# Mutating a helical minibinder against HpaR

The binder covered a mostly helical surface of HpaR, the homoprotocatechuate degradation operon regulator from an unclassified Bartonella: a hydrophobic strip bordered by acidic and basic side chains. None of these 94-residue binders was made or assayed, and all structures and outcomes were computed.

Target: MKNMEQISFIKNCLAVSLLRAREIITRDLRSMLAEFDMTEQQWRVLRVLREESPLEATELANRSCILSPSLTRILRTLEKRDFIIREKDPSDSRRSLLALSREGIEMIDKITPVGEAIYGAFVERFGKEKFQQLLTLLHEIEEMQSS

Starting binder: DDDDDDDDDDDDDREFARRLARFALKRIRSERRRFRRKGQADDEERKELDKLEKELEKYRDDRGGGSGKDAYRAAFAAFIKFLRLERRIFRRAQ

Predicted complex (target, then binder):
């Protein structure tokens, strides 16, 4: 069996191309978030909680694509800024449920339209049809997961 | 009913407008340097960019009239106008 595609993988390194593409796509968003003293990871946490709250920390880590040790530090920072609230699980006082505070909701609702405008400008420049085709291919890669 | 809270909300909106304006100005100035290097943006487009910078500087410096909500909306509208202008310049250079 011949595998010509695998031989050329290094020349056409998909993983590096995806990293470079992600950097380009997120550059303006990260610059905007920095003006609000916010990292992209902090923003993802707030966005996930805005869509569904309250959440337990393991579920929040999974949905935000953030490793648990990093999430612990992010949550401490967001709590110090009064953007999130910790609530104890009534059935297990060692578990915490996380939700947005009123100030967290106000912050994310003000930032989201700016972020949408930034991504919208990228989509218009790249081409709406190409953007949709790219998303479809990326979702097909995600469906290749075995676990 | 919440008259005391209105002053705090107004200050928050002004701070948001300042930060948004700061980001937008950095973005505009970076793109203007790129346009100059590539010989892009005609005289009319450069005048539009000048107007947008002047307006955003007003909100960065908290010199806009009106409420904090007015400042936030105006800074956002100016940023949207810049994005549309950038797209027009980019398409013409293609």
């Amino acid at each position: 069996m011949k595998n010509m595609e695998q031989i050329s993988f290094i020349k056409n390194c998909l993983a590096v191309s995806l990293l470079r593409a992600r950097e380009i796509i997120t550059r303006d968003l990260r610059s905007m978030l920095a003006e609000f003293d916010m990292t992209e990871q902090q923003w993802r946490v707030l966005r996930v909680l805005r869509e569904e709250s309250p959440l337990e920390a393991t579920e929040l880590a999974n949905r935000s694509c953030i490793l648990s040790p990093s999430l612990t530090r992010i949550l401490r920072t967001l709590e110090k800024r009064d953007f999130i609230i910790r609530e104890k699980d009534p059935s297990d006082s060692r578990r915490s449920l996380l939700a947005l505070s009123r100030e967290g909701i106000e912050m994310i609702d003000k930032i989201t339209p700016v972020g949408e405008a930034i991504y919208g400008a990228f989509v218009e420049r790249f081409g709406k049809e190409k953007f949709q085709q790219l998303l479809t291919l990326l979702h097909e890669i995600e469906e290749m997961q075995s676990s | 009913d919440d008259d005391d809270d209105d002053d705090d909300d107004d200050d928050d909106d002004r701070e948001f407008a300042r930060r948004l304006a700061r980001f937008a100005l950095k973005r505009i100035r970076s793109e203007r340097r790129r346009f100059r290097r590539k010989g892009q943006a005609d005289d009319e487009e450069r005048k539009e960019l000048d107007k947008l910078e002047k307006e955003l500087e007003k909100y960065r410096d908290d010199r806009g009239g009106g409420s904090g909500k007015d400042a936030y909306r105006a800074a956002f509208a100016a940023f949207i106008k810049f994005l549309r202008l950038e797209r027009r310049i980019f398409r013409r250079a293609q």

The binder's helix 1 placed Phe16, Leu20 and Phe23 on the strip and paired basic residues with the target's Asp28, Glu35 and Asp37. Helix 3 ran from the target's Pro113 to Arg125. Each variant was built on the baseline, the best design so far. Mutations are always the binder's, and the residues they contact are the target's.

## 1. F16W/F23L/F90Y

Given F16W/F23L/F90Y, the model expected greatly diminished binding. No reliable complex emerged. The binder's Phe23 had rested against the target's Ser31, Met32, Glu35 and Ile118, a space leucine may have underfilled, although the mutations were not separated.

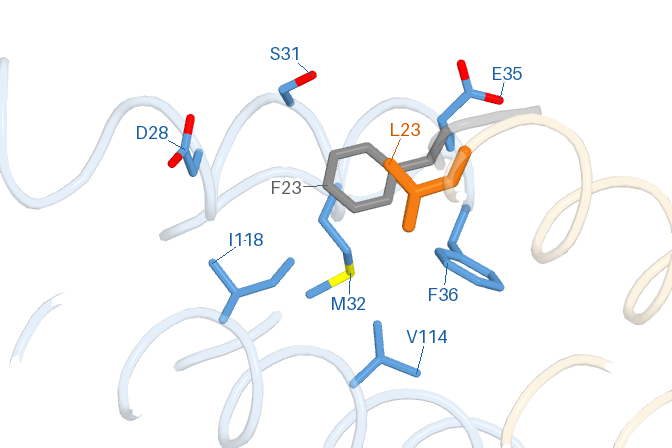
F23L near the target's Ser31, Met32, Glu35 and Ile118, with the old side chain gray, the new one orange and target residues blue. In every panel, a dashed line is a polar contact in that particular model; the discussion ignores those that don't recur across predictions.

## 2. R22Q/F76L/L83F/F90W

The predicted affinity of R22Q/F76L/L83F/F90W came out behind the baseline. Neutral Gln22 gave up the salt bridge to the target's Glu35, and the bulkier Phe83 shifted from Ala117 toward Ile118. Either could have contributed, whereas Leu76 and Trp90 kept their partners.

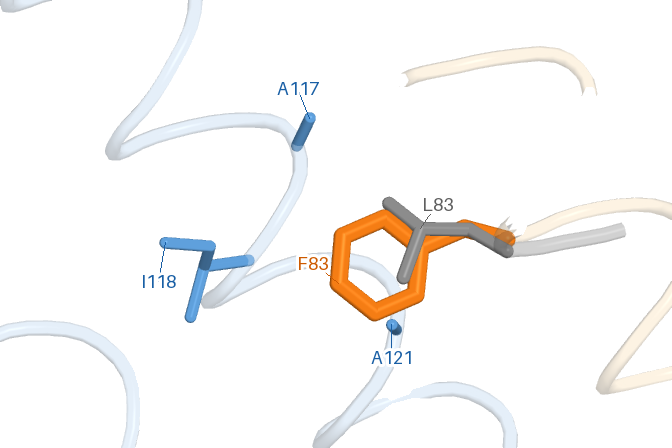
L83F beside the target's Ala117, Ile118 and Ala121.

## 3. Y72F/I80L/F90H

The Y72F/I80L/F90H variant was predicted to bind about as well as the baseline. Phe72, lacking tyrosine's hydroxyl, settled against the target's Lys110, and His90 added a hydrogen bond to Arg125, while Leu80 still only grazed Ala117. The added contacts brought no net gain, and the starting design stayed.

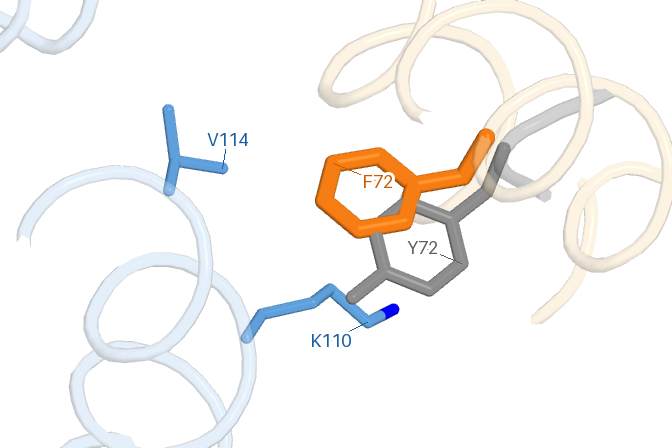
Y72F with the target's Lys110 and Val114.

## 4. R19Q/R27H/R34F/F79V

Following R19Q/R27H/R34F/F79V, the binder was predicted to hold far less tightly. Its placement became uncertain. The arginines that had paired with the target's Asp37 and Asp28 were gone, and the ring covering Ile118 had shrunk to valine. These losses plausibly outweighed removing the repulsion between the binder's Arg34 and the target's Arg125.

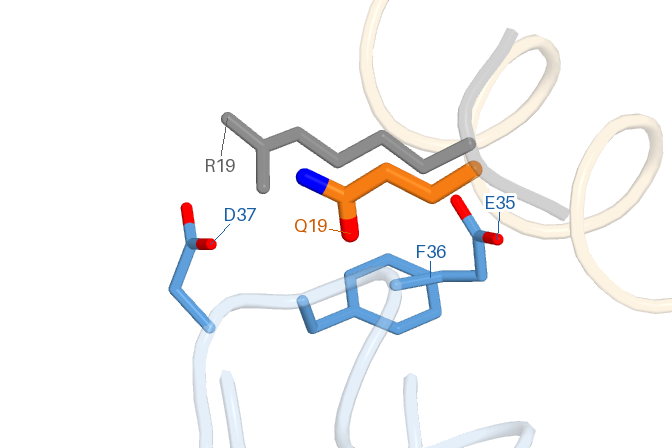
R19Q, overlaid on the earlier design's pose, near the target's Glu35, Phe36 and Asp37.

## 5. D13S/Y72F/F90A

Relative to the baseline, D13S/Y72F/F90A lowered predicted affinity. Phe72 again met the target's Lys110, but Ser13 offered that lysine a hydrogen bond in place of a salt bridge. Ala90 no longer reached Arg125, and the neighboring binder Arg91 lost its pairing with Glu124, suggesting that this end had loosened.

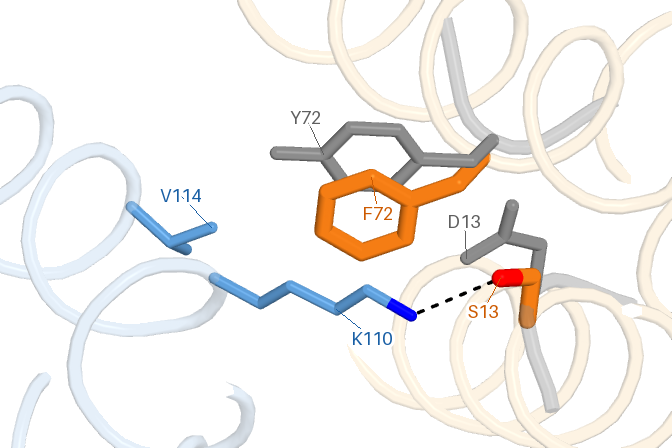
Y72F and D13S with the target's Lys110 and Val114.

## 6. K69D/Y72F/R87N

K69D/Y72F/R87N made a better predicted binder than the baseline. Lys69 had made no lasting contact, whereas Asp69 formed a salt bridge with the target's Lys110, against which Phe72 also lay. Asn87 traded packing on Glu124 for hydrogen bonds to Arg125 and the Ala121 backbone. Removing positive charge near basic target residues may have helped too. All three mutations were carried forward.

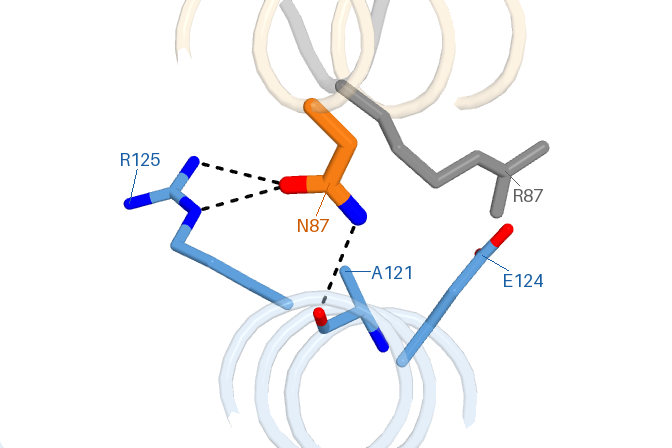
R87N among the target's Ala121, Glu124 and Arg125.

## 7. F16W/G64S/F76L/R91E

Given F16W/G64S/F76L/R91E, the model expected essentially unaltered binding. Trp16 kept the target's Phe36, Met107 and Lys110, Leu76 kept Pro113 and Val114, and Ser64 sat in a loop without steady contact. Glu91 forfeited the salt bridge to Glu124, which therefore seemed dispensable here. The baseline stood.

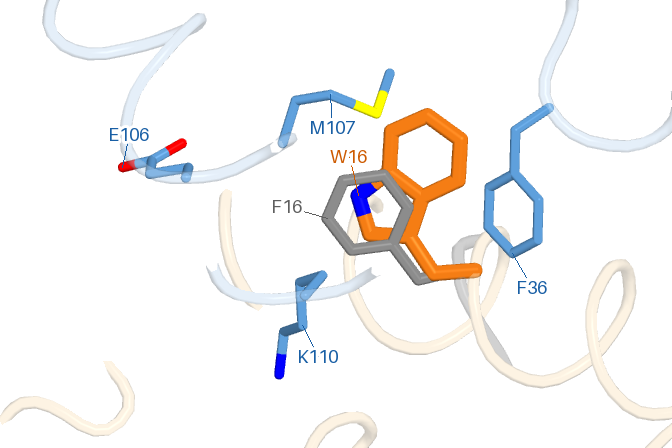
F16W against the target's Phe36, Glu106, Met107 and Lys110.

## 8. R19Y/F23I/R27T/I80Y

The computed affinity of R19Y/F23I/R27T/I80Y came out far behind. The model found no dependable arrangement. Helix 1 had lost its charged partners for the target's Asp37 and Asp28 along with the ring between them, and a bulky tyrosine had entered near Ala117. The blame could not be apportioned.

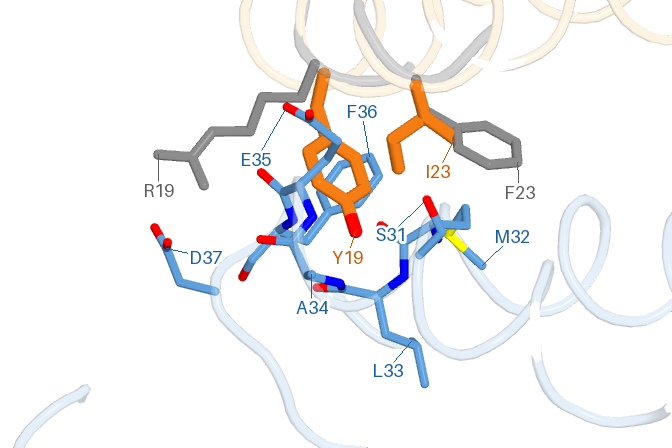
R19Y and F23I, overlaid on the earlier design's pose, along the target's Ser31 to Asp37.

## 9. R19S/D69R/F79M/F90I

The R19S/D69R/F79M/F90I variant was predicted to bind worse than the baseline. Ser19 kept the hydrogen bond to the target's Glu35 backbone but lost Asp37. Reversing the charge at binder position 69 broke the bridge to Lys110, and Met79 let go of Ile118, while Ile90 still touched Arg125. Charge pairing and hydrophobic cover may both have mattered.

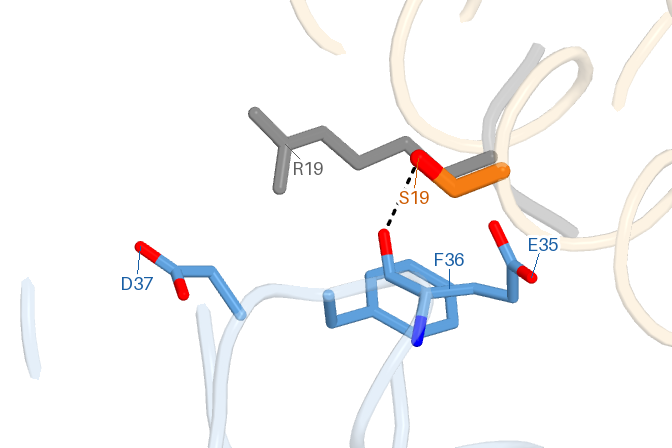
R19S beside the target's Glu35, Phe36 and Asp37.

## 10. F23Y/F76E/I80M/L83I

Following F23Y/F76E/I80M/L83I, the binder was expected to hold less tightly. Tyr23 retained phenylalanine's contacts, and Met80 reached the target's Ala117 as Ile83 lost it. Glu76 only skimmed Pro113 and Val114. That nonpolar patch offers a carboxylate nothing to replace its water, making F76E a plausible cause.

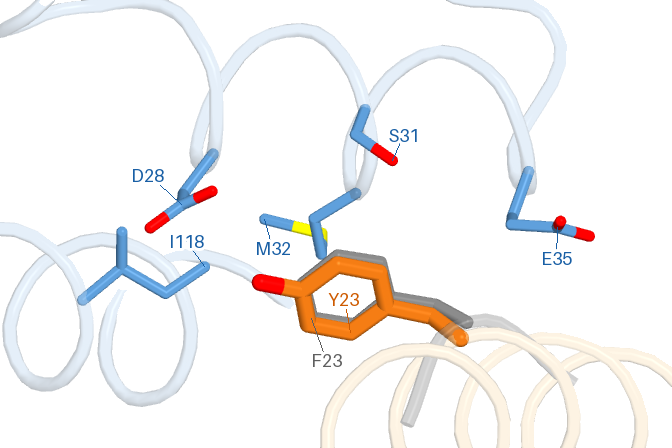
F23Y among the target's Asp28, Ser31, Met32, Glu35 and Ile118.

## 11. D9R/R14K/F16M/F76L

Against the baseline, D9R/R14K/F16M/F76L raised predicted affinity. Flexible Met16 kept the target's Phe36, Met107 and Lys110. The smaller Leu76 touched only Val114, while the binder's Phe72 gained Val114 and its Ile80 gained Ala117, suggesting a closer fit of helix 3. Arg9 exchanged a like-charge neighbor, Glu106, for another, Arg102, and Lys14 made no steady contact. No single mutation could be credited, and all four were carried forward.

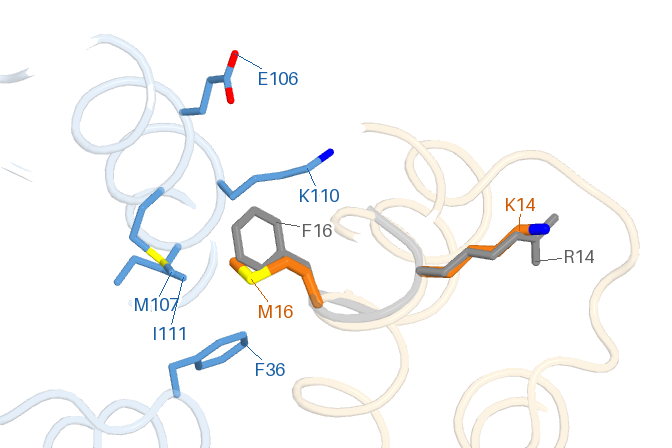
F16M and R14K, with the target's Phe36, Met107 and Lys110.

## 12. R22L/R27G/L76F

R22L/R27G/L76F was expected to make a much poorer binder. Leu22 and Gly27 abandoned the salt bridges to the target's Glu35 and Asp28, and glycine may also have weakened the helix. Phe76 regained Pro113 and Ala117, but the binder's Phe72 and Ile80 lost their recent gains.

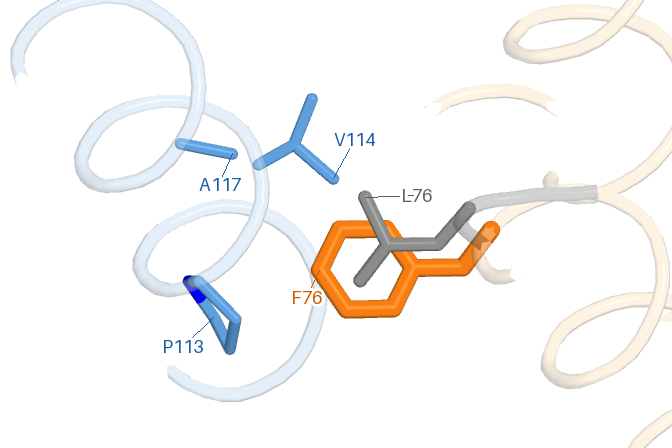
L76F over the target's Pro113, Val114 and Ala117.

## 13. R19Y/R27K/F72D/F90W

Given R19Y/R27K/F72D/F90W, the model expected sharply diminished binding. Tyr19 retained only the target's Phe36. Lys27 preserved the Asp28 bridge but approached the target's own Arg27, and Trp90 stayed on Arg125. Asp72 lost Val114 and scarcely met Lys110 despite their opposite charges, suggesting that this position needed nonpolar bulk.

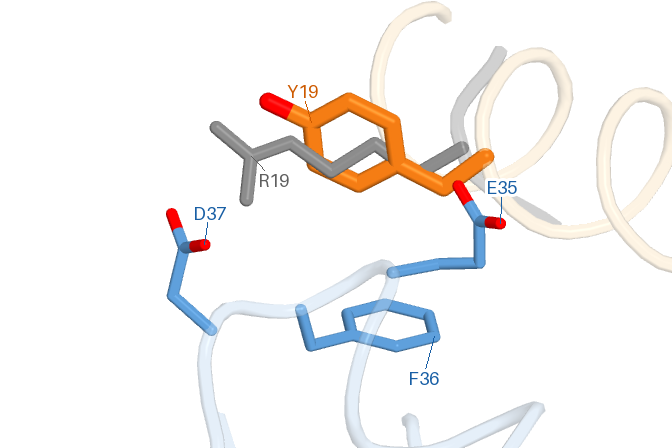
R19Y near the target's Glu35, Phe36 and Asp37.

## 14. D5E/D13V/R19A/F90Y

The predicted affinity of D5E/D13V/R19A/F90Y came out about even. Val13 and Ala19 gave up salt bridges to the target's Lys110 and Asp37, yet Val13 still lay against Lys110 and Ala19 against Glu35 and Phe36. Tyr90 kept Arg125, and Glu5 made no steady contact. Neither bridge appeared essential here, and the baseline was retained.

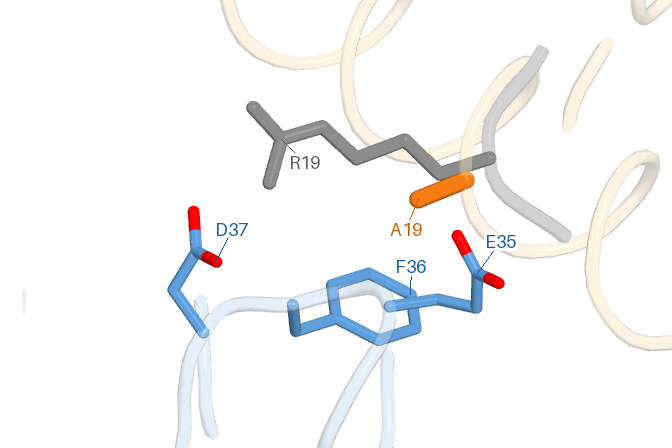
R19A beside the target's Glu35, Phe36 and Asp37.

## 15. D13L/F72K/L83F

The D13L/F72K/L83F variant was predicted to bind far worse. Leu13 left the target's Lys110, Lys72 barely reached it, and the binder's Asp69 lost its bridge, so that lysine was largely deserted, perhaps repelled by the new charge. Phe83 again shifted from Ala117 toward Ile118.

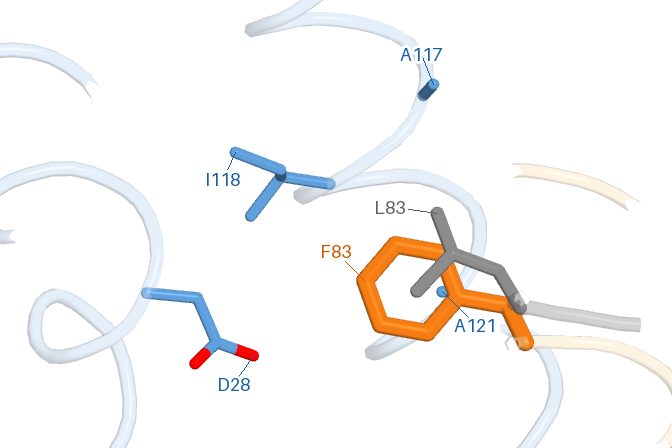
L83F with the target's Ala117, Ile118 and Ala121.

## 16. R27E/F72M/F90Y

Following R27E/F72M/F90Y, the binder was predicted to hold far less tightly. No credible docking remained. Glu27 put a negative charge where arginine had paired with the target's Asp28, and Met72 removed the ring on Lys110 and Val114. Tyr90 had been tolerated in variant 14, which pointed to the other two mutations.

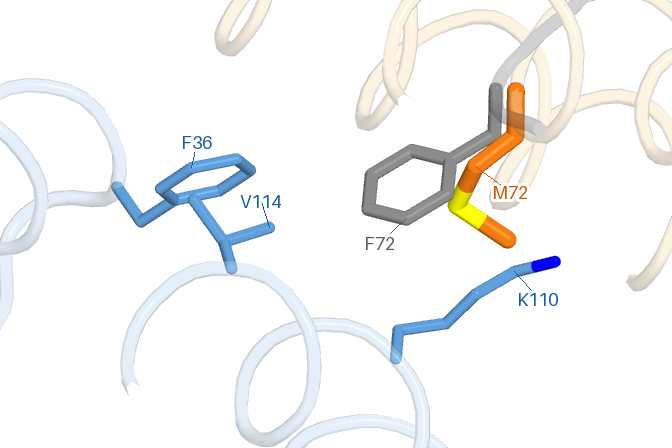
F72M, overlaid on the earlier design's pose, near the target's Phe36, Lys110 and Val114.

## What the predictions favor

Variant 11 was the best design. Carrying D9R/R14K/F16M/K69D/Y72F/F76L/R87N, it had a confidently modelled interface and was predicted to bind far better than the start.

Final binder: DDDDDDDDRDDDDKEMARRLARFALKRIRSERRRFRRKGQADDEERKELDKLEKELEKYRDDRGGGSGDDAFRAALAAFIKFLRLENRIFRRAQ

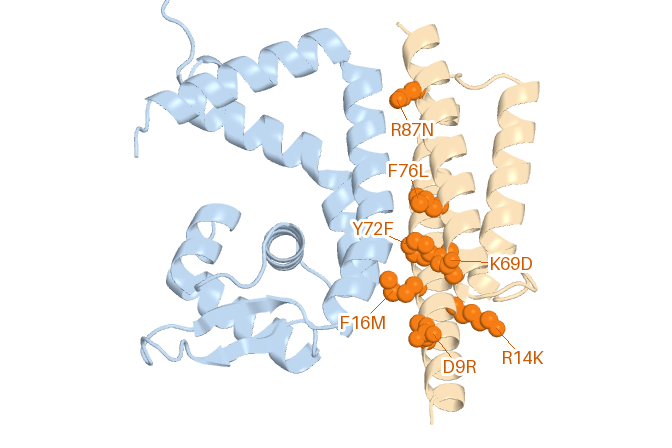
The whole final complex, with the target pale blue, the binder pale orange and side chains that differ from the start as orange spheres.

Because mutations always came in groups, these preferences are inferences. On helix 1, the predictions favored Phe23 over the target's Met32 and Ile118, flanked by Arg22 and Arg27 facing Glu35 and Asp28. Every variant replacing binder Arg27, even with lysine, fared far worse. Position 16 suited methionine and accepted aromatic rings, while position 19 tolerated alanine but appeared not to suit tyrosine.

On helix 3, they favored Asp69 and Phe72 around the target's Lys110, Leu76 on Val114, Phe79 on Ile118, Leu83 over Ala117 and Ala121, and neutral, hydrogen-bonding Asn87 beside Arg125. Position 90 accepted several rings.

The changes to avoid were charge at binder positions 72 and 76, positive charge at 69, negative charge at 27, aromatic bulk at 83, and loss of the rings at 23, 72 and 79.